# Fitting a minibinder to a hydrophobic site with a polar rim

An exposed patch of leucine, valine and phenylalanine offers a binder plenty of surface to bury, but few directional interactions to hold it in one orientation. At this site, such a patch on a helix lies beside loops that mix hydrophobic and polar groups. A binder has to match the shape of the oily surface while accommodating its polar neighbours.

The target is an SMP-30/Gluconolactonase/LRE-like region domain-containing protein from Gammaproteobacteria, and the binder is an 81-residue minibinder. All structures and effects on binding described here come from computational prediction, not measurement.

Target sequence: MKRFSLLLLPFLLAACDAQQDFPCEPVDDRVPICGLQAPEDIEPTPDGKQLILSQFGGITGSSAGSLVLFDPQTEKTLPLYPLANQTAQPEGWGSEDCPGAPGAAISPHGIHLSERSDGRWQLLVVNHGGRESVEFFEWRSDNTLQWQGCVVPPGDAFLNDVVATPDGGFLVTHMFPKDNVLAIVRTLFGAELGHVWQWHPDTGMSILPGSAGSFPNGIQISADGQHVFLNHYINNRVRKLKRETGEVLGDVSVAQPDNSSWLPDGRLIVASHPQDKLLPGLCGDVHNGACESRFELVAIDPATLEAEMVFSQQGAPMGAGTVAVEWGPYWFIGSYAGNRLLRVPAPQSSDAAQPDKQ

Starting binder sequence: MNGFELFFEARQIVRAAKRKLKKARKNGFPDEDEQRTAMFKYNFKRLKPFFPEEEVDELEEYLREFIFHGNFDDFFDDDDN

Here is the predicted structure of the unmutated complex.
Amino acid sequence: MKRFSLLLLPFLLAACDAQQDFPCEPVDDRVPICGLQAPEDIEPTPDGKQLILSQFGGITGSSAGSLVLFDPQTEKTLPLYPLANQTAQPEGWGSEDCPGAPGAAISPHGIHLSERSDGRWQLLVVNHGGRESVEFFEWRSDNTLQWQGCVVPPGDAFLNDVVATPDGGFLVTHMFPKDNVLAIVRTLFGAELGHVWQWHPDTGMSILPGSAGSFPNGIQISADGQHVFLNHYINNRVRKLKRETGEVLGDVSVAQPDNSSWLPDGRLIVASHPQDKLLPGLCGDVHNGACESRFELVAIDPATLEAEMVFSQQGAPMGAGTVAVEWGPYWFIGSYAGNRLLRVPAPQSSDAAQPDKQ
Amino acid sequence: MNGFELFFEARQIVRAAKRKLKKARKNGFPDEDEQRTAMFKYNFKRLKPFFPEEEVDELEEYLREFIFHGNFDDFFDDDDN
């Protein structure tokens, strides 16, 4: 049949979980940590001892996700949100017209931890569950989260990742119009239907100049807030922008860049999805294993924009990496699908992407 | 079918179309008008089922404009997604 032989869509949907049911066992020095739910993004706690994980519930919020605290030394998790018995009154961070807490149906995506001007710690969370929103949580010194507010953007917003700005606002990526099948097709053919929303409590939402692209994905900001590093997934680029003006300072070629984080050596580490030569996985339904899809980690010097591929992985124990965060001698790598993190030794800067070719 | 699953299914259709055209061009295949017509027919037939009936004309119009009048060749000359 033409549909079956040409598209293989029914077969691929039916077979995705079976093809990628990797055991939770190390392969060489690449160690899976299982019992998780699509830990798509990772943020260290302020003291650097633990990792906050965004457990993704799906891009449309059709499944519930969660925020959890992961201890790299014990490899155990504690729930952070949702929790029963949340009773404190919110401080009203975010917009005045926030309709209230998101409830238990949260589907978290990109996250960003930052210190507010009053010294309190905030975790920004992109949410797909029940609404498209940026949720504001307070990170408290007892290792808990307290919901404090939200911003619900206008119209057809379809958000991916977020960073706080030093002036008390944030930048959030808008991929393409939500619930618009033609926009998906146009984006795949290179239409630049995405951008970055900038939000501030005094001025509301506006588009960040210079941010237009096809499928804005991960985003990071320099420590002084002057520069933005914006991942355009379909454009295969990481764009450096001057935040105040939108001036494009340079574009770095990176295949399908997902999330980014800052390394201790000052470089930006970007998860990259090169074109997959194996069966391209419909990894959205992988729950009891891991996506096999090849990914790379690319380190970028934020000043020179020189880029170096420093890690590559495909297949068991985990592919489709979306983020890497350094913790001690290790990198912890998340994914938008499956049930695990990947722990690997932190690569050396100039010559060692991986111990073996795959 | 949810939105992220729809995105990945559409991506596979688009990638398959790109691979077929690249192979056809590499093998010295038929003139450019025949190549563009084949790409239109392939994509329209396979993407159409994902659209509400009232939006099918918008899909067809977009694909015709892109494939016959837009930056179609530039799309295949650079790396794909």
């Amino acid at each position: 049949m033409k549909r079956f032989s040409l598209l293989l869509l029914p077969f691929l949907l039916a077979a995705c979980d079976a093809q990628q049911d990797f055991p939770c066992e190390p392969v060489d020095d690449r160690v899976p940590i299982c019992g998780l739910q699509a830990p798509e993004d990772i943020e260290p706690t302020p003291d650097g001892k633990q990792l906050i994980l965004s457990q993704f519930g799906g891009i449309t919020g059709s499944s519930a996700g969660s925020l959890v605290l992961f201890d790299p030394q014990t490899e155990k998790t504690l729930p952070l949100y949702p929790l029963a018995n949340q009773t404190a009154q919110p401080e009203g961070w975010g917009s005045e017209d926030c309709p209230g807490a998101p409830g238990a149906a949260i589907s978290p995506h990109g996250i960003h931890l930052s210190e507010r001007s009053d010294g309190r710690w905030q975790l920004l969370v992109v949410n797909h569950g029940g609404r498209e929103s940026v949720e504001f949580f307070e990170w408290r010194s007892d290792n808990t989260l307290q919901w404090q507010g939200c911003v619900v953007p206008p119209g057809d917003a379809f958000l991916n990742d977020v960073v706080a700005t030093p002036d008390g606002g944030f930048l959030v990526t808008h991929m393409f119009p939500k619930d618009n099948v033609l926009a998906i097709v146009r984006t795949l053919f290179g239409a630049e239907l995405g951008h970055v929303w900038q939000w501030h409590p005094d001025t509301g939402m506006s588009i960040l100049p210079g941010s237009a692209g096809s499928f804005p994905n991960g985003i990071q900001i320099s420590a002084d807030g002057q520069h933005v590093f914006l991942n355009h997934y379909i454009n295969n680029r990481v764009r450096k922008l001057k935040r105040e003006t939108g001036e494009v300072l340079g574009d770095v070629s990176v295949a399908q860049p997902d999330n980014s984080s800052w390394l201790p050596d000052g470089r930006l580490i970007v998860a990259s999805h090169p074109q997959d030569k194996l069966l391209p996985g419909l990894c959205g339904d992988v729950h009891n294993g891991a996506c096999e899809s090849r990914f790379e980690l690319v380190a970028i010097d934020p000043a020179t924009l020189e880029a170096e591929m420093v890690f590559s992985q495909q297949g068991a124990p985990m592919g489709a990496g979306t983020v890497a965060v350094e913790w001690g001698p290790y990198w912890f790598i998340g994914s938008y699908a499956g049930n695990r993190l990947l722990r690997v030794p932190a690569p050396q800067s100039s010559d060692a992407a991986q111990p073996d070719k795959q | 079918m949810n939105g992220f699953e729809l995105f990945f299914e559409a991506r596979q259709i688009v990638r398959a179309a790109k691979r077929k055209l690249k192979k056809a061009r590499k093998n010295g295949f038929p003139d450019e008008d025949e190549q563009r017509t084949a790409m239109f027919k392939y994509n329209f037939k396979r993407l159409k089922p994902f659209f509400p009936e009232e939006e099918v004309d918008e899909l067809e119009e977009y694909l015709r404009e892109f494939i016959f009048h837009g930056n179609f060749d530039d799309f295949f000359d650079d790396d794909d997604n």

Each candidate adds substitutions to the working design, the best sequence so far, and is compared with it. Substitutions are always in the binder.

## Helix 1 and the C-terminal end

The first candidate, F8Y+F75Q, has weaker predicted binding than the start. Originally, binder F8 in helix 1 only grazes target L282 and Y336, while F75 in helix 4 rests against target F189. The altered binder cannot be placed reliably, so its contacts are unknown. A polar glutamine is plausibly a poor partner for a phenyl ring, but the effects of the two substitutions cannot be separated. Neither is kept.

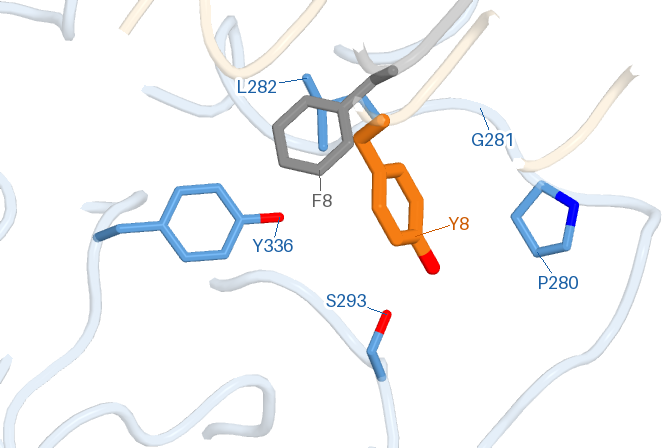
F8Y near target P280, L282 and Y336, with the old side chain gray, the new one orange and target residues blue. Each close-up shows one of several predicted models, with close polar atoms joined by dashes; the text counts only contacts that most of the models share.

R11K+N81L makes predicted binding much stronger. In helix 1, K11 keeps the arginine's contact with target L188 and adds a hydrogen bond to target Q256 and a salt bridge with target D276. At the binder's terminus, N81 hydrogen-bonds to the backbone of target L188 and touches target I234, whereas L81 lies against L188.

The whole binder also shifts: its F4 gains target M175 and F215, its F7 gains target T187, and its R15 loses a hydrogen bond to target Q256. Charge pairing and broader hydrophobic burial may both contribute, though neither substitution can take the credit alone. This becomes the working design.

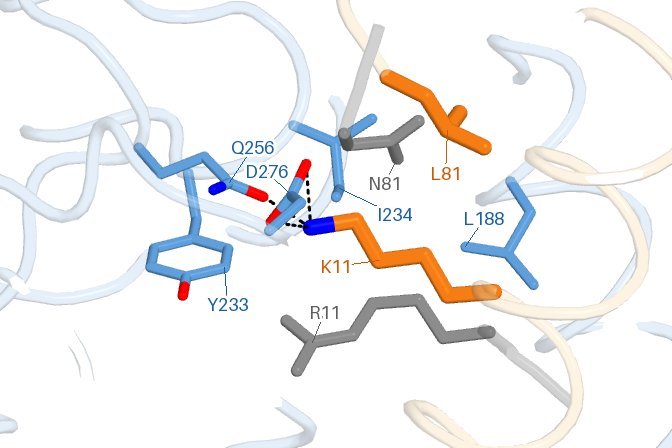
R11K+N81L with target L188, I234, Q256 and D276.

## Helix 2, away from the contact surface

With A38Y, predicted binding is stronger, and the substitution is carried forward. Neither alanine nor tyrosine at this helix 2 position makes a lasting contact with the target, so the contacts do not explain the gain. The larger ring might support the binder's own fold.

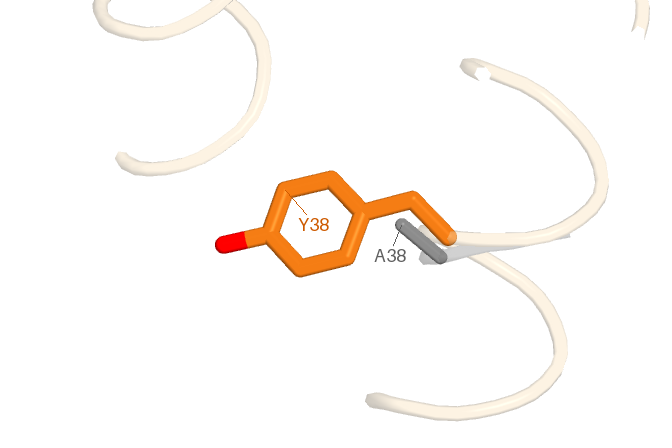
A38Y, with no target residue near enough to draw.

K41E, in the same helix, weakens predicted binding and is dropped. Again, neither side chain steadily touches the target. Reversing a charge could alter electrostatics within the binder or at long range, but no direct interaction shows this. The one contact lost is elsewhere, between binder F4 and target F215.

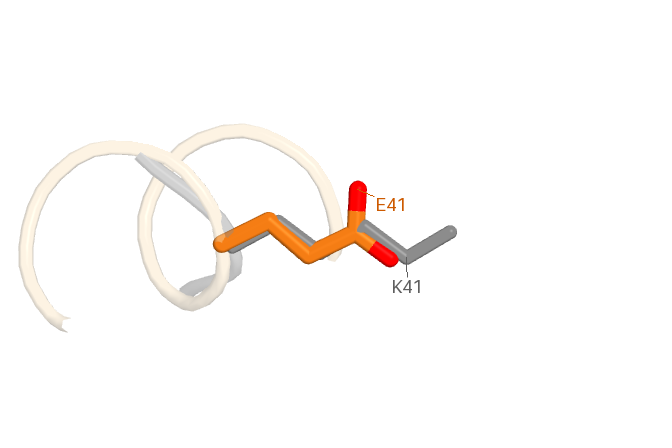
K41E, with no target residue within drawing range.

## Aromatic side chains at the interface

Predicted binding becomes much weaker with F75I. The phenylalanine in binder helix 4 covers target L188 and F189, while the isoleucine holds no steady contact. Binder F7, F8 and Y62 also lose target T187, Y233 and F189, respectively, although binder E58 gains target L182. Hydrophobicity alone seems insufficient here, perhaps because a branched side chain lacks the ring's reach and flat face. F75 stays.

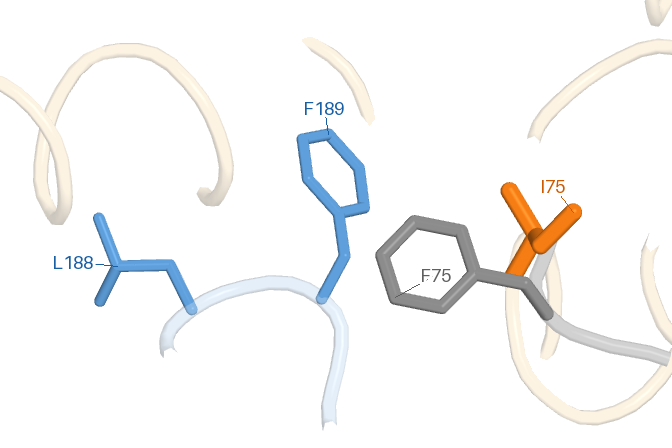
F75I beside target L188 and F189.

F4Y+D80N leaves predicted binding about the same. Binder F4, in helix 1, nestles among target F56, I59, H109, M175 and F215, of which tyrosine retains only I59 and F215. In the binder's tail, D80 has no steady partner and N80 just brushes target N236. The reduced packing at position 4 brings no clear penalty, which the contacts leave unexplained. The working design is unchanged.

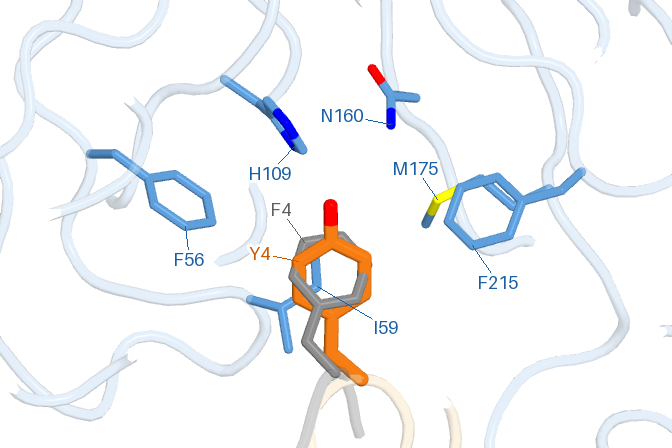
F4Y among target F56, I59, H109, M175 and F215.

## The N-terminal end and the face over the target helix

N2I+F51D gives much weaker predicted binding and is discarded. Beforehand, binder N2 lightly touches target I59 and D285, and the binder's loop residue F51 covers target V181, L182 and V185. Afterwards, no dependable bound arrangement emerges. Putting a carboxylate against aliphatic side chains would cost it its hydration, making F51D the likelier cause, although it is not tested alone.

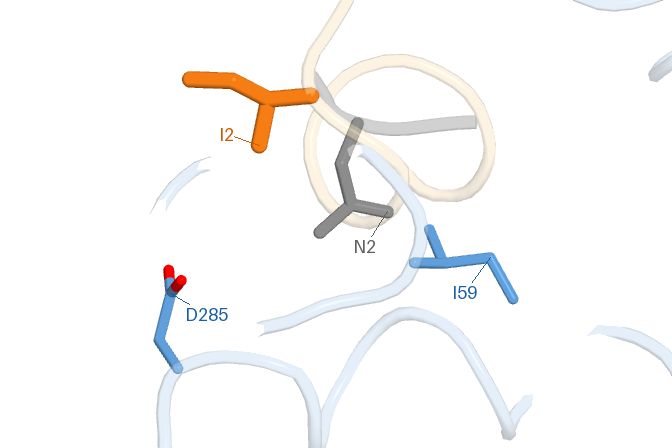
N2I near target I59 and D285.

For E9W+L59E, predicted binding is also much weaker. Binder E9 in helix 1 has no steady target contact, while L59 in helix 3 sits against target V185. The substituted binder has no trustworthy position on the target. A charge facing the hydrophobic helix could be responsible, as could the bulk of tryptophan. Both substitutions are left behind.

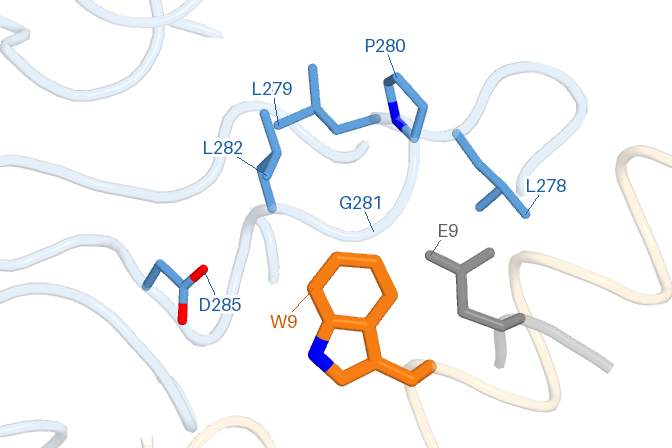
E9W beside target L278 through L282 and D285.

N2S+D74E strengthens predicted binding and joins the working design. Where asparagine only skims the target, S2 hydrogen-bonds to the backbone of target I59 and contacts target T60. Position 74, in helix 4, has no steady contact before or after.

Nearby, binder E5 gains a backbone-to-backbone hydrogen bond with target I59 and no longer sits close to the like charge of target D285. Binder F4 trades target F215 for H128 and F158. A small polar serine may let the N-terminus settle closer to this target loop, though a contribution from D74E cannot be excluded.

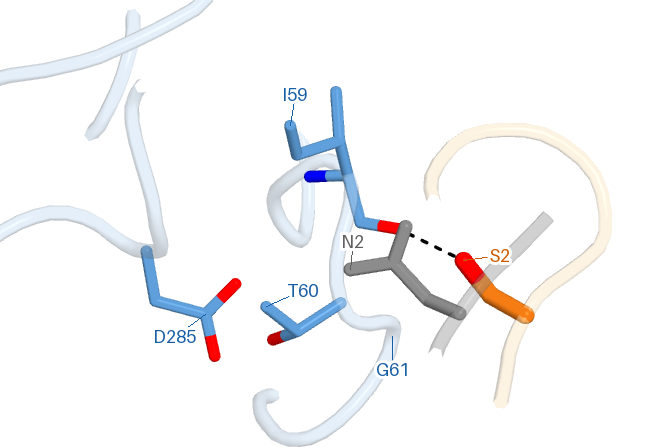
N2S with target I59, T60, G61 and D285.

Combining K41E+F66L makes predicted binding much weaker, so the pair is rejected. Position 41 still has no steady contact, and L66 in helix 3 touches target F189 as the phenylalanine does. Binder S2, F7 and F8 lose target T60, T187 and Y233, respectively, while binder E5 gains packing with target I59. K41E alone is unfavorable in an earlier working design. Losing the ring may add to that cost, but the different backgrounds prevent a clean comparison.

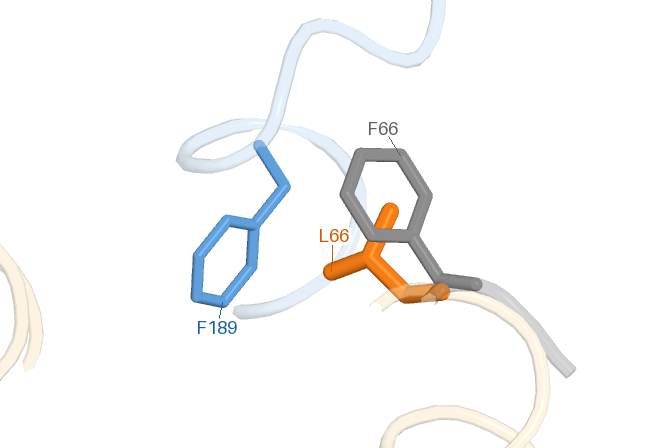
F66L next to target F189.

## The middle of helix 1

Predicted binding is weaker for E9A+Y42F, which is not retained. In the current working design, binder E9 leans on target L282, which the shorter alanine scarcely reaches. Position 42 in helix 2 has no steady target contact with either ring. Binder E5, Q12 and R19 lose hydrogen bonds to the backbone of target I59, P280 and D276, respectively, while binder P49 gains target L8. Helix 1 may be seated less well, through either substitution.

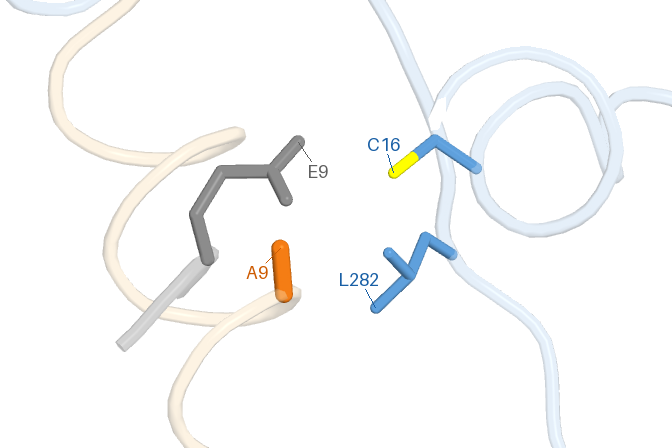
E9A with target C16 and L282.

A10L produces essentially no change in predicted binding. The alanine in helix 1 sits at the edge of target I184 and L188, and leucine makes fuller contact with I184. Meanwhile, binder F7 and F8 lose target T187 and Y233, and binder R19 loses its hydrogen bond to the backbone of target D276. The gain and losses may cancel, and A10 remains.

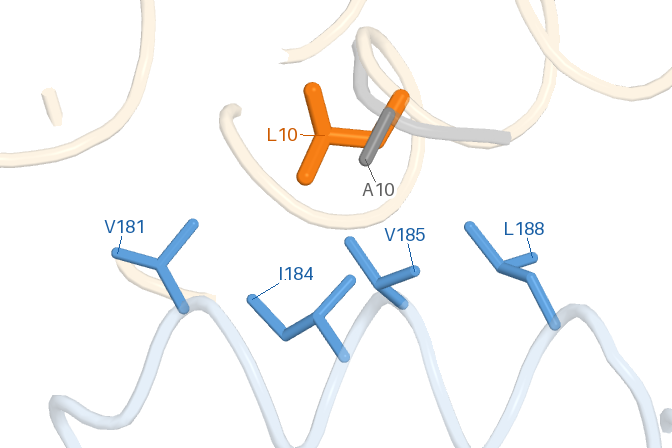
A10L facing target V181, I184, V185 and L188.

## Around target V185 and F189

L47M leads to much weaker predicted binding and is set aside. Both side chains reach target V185 from binder helix 2. The contacts lost elsewhere are the same ones lost with A10L at no net cost, so they do not explain this large drop. Perhaps branched leucine supports the local packing better than flexible methionine.

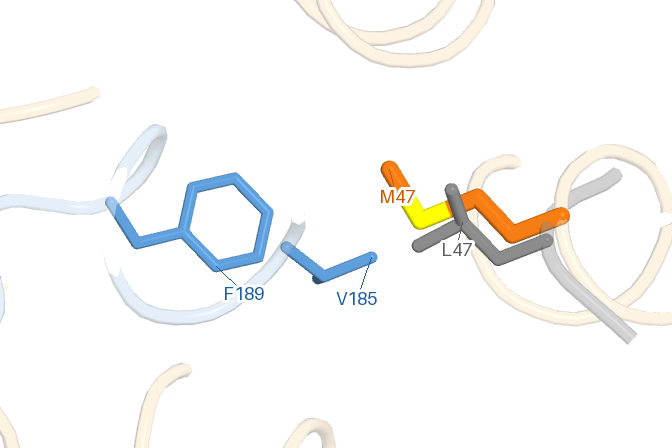
L47M near target V185 and F189.

With A10L+F75I, predicted binding is weaker, and the working design stands. Binder L10 again meets target I184, while I75 keeps target F189 but loses L188. Binder F8 loses target L282, and binder Q12 and R15 lose hydrogen bonds to target P280 and Q275; binder E58 gains target L182. Since A10L alone is neutral and F75I alone is unfavorable, the missing ring is the probable cause.

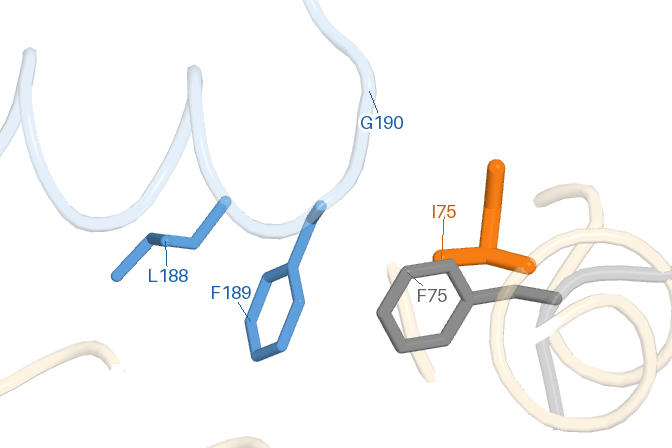
F75I with target L188, F189 and G190.

## The whole interface

The best design carries N2S+R11K+A38Y+D74E+N81L. Its predicted binding is much stronger than that of the start, and its interface is modelled with confidence.

Final binder sequence: MSGFELFFEAKQIVRAAKRKLKKARKNGFPDEDEQRTYMFKYNFKRLKPFFPEEEVDELEEYLREFIFHGNFDEFFDDDDL

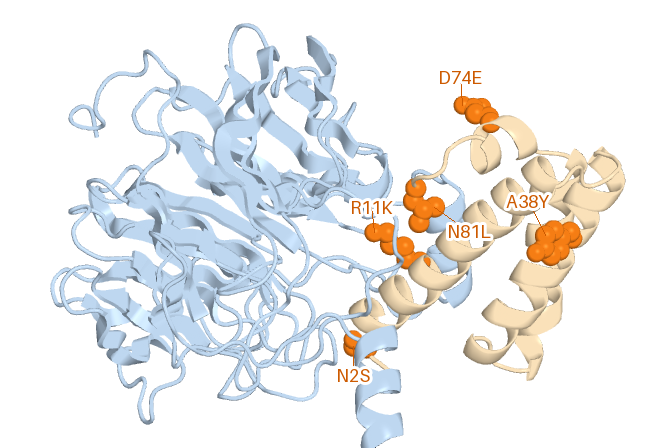
The final complex, with the target pale blue, the binder pale orange and side chains that differ from the start as orange spheres.

The predictions favor a broad hydrophobic cover over the target helix from V181 to F189. The binder supplies it with aromatic F7, F51, Y62, F66, F75 and F76, and aliphatic L6, V14, L47, L59, L63 and L81. Single substitutions most directly support phenylalanine at 75 and leucine at 47. Binder F4 and F8 extend the packing into neighbouring target loops.

At the rim, the favored design uses polar side chains: a small serine at 2 for the backbone of target I59, lysine at 11 for target Q256, and Q12, R15 and R19 for the target loop from Q275 to P280. Away from the interface, the predictions prefer tyrosine to alanine at 38 and lysine to glutamate at 41.

They argue against polar or acidic residues at binder positions 51, 59 and 75, although that evidence comes from paired substitutions. They also discourage treating hydrophobic side chains as interchangeable, since even F75I and L47M sharply weaken predicted binding.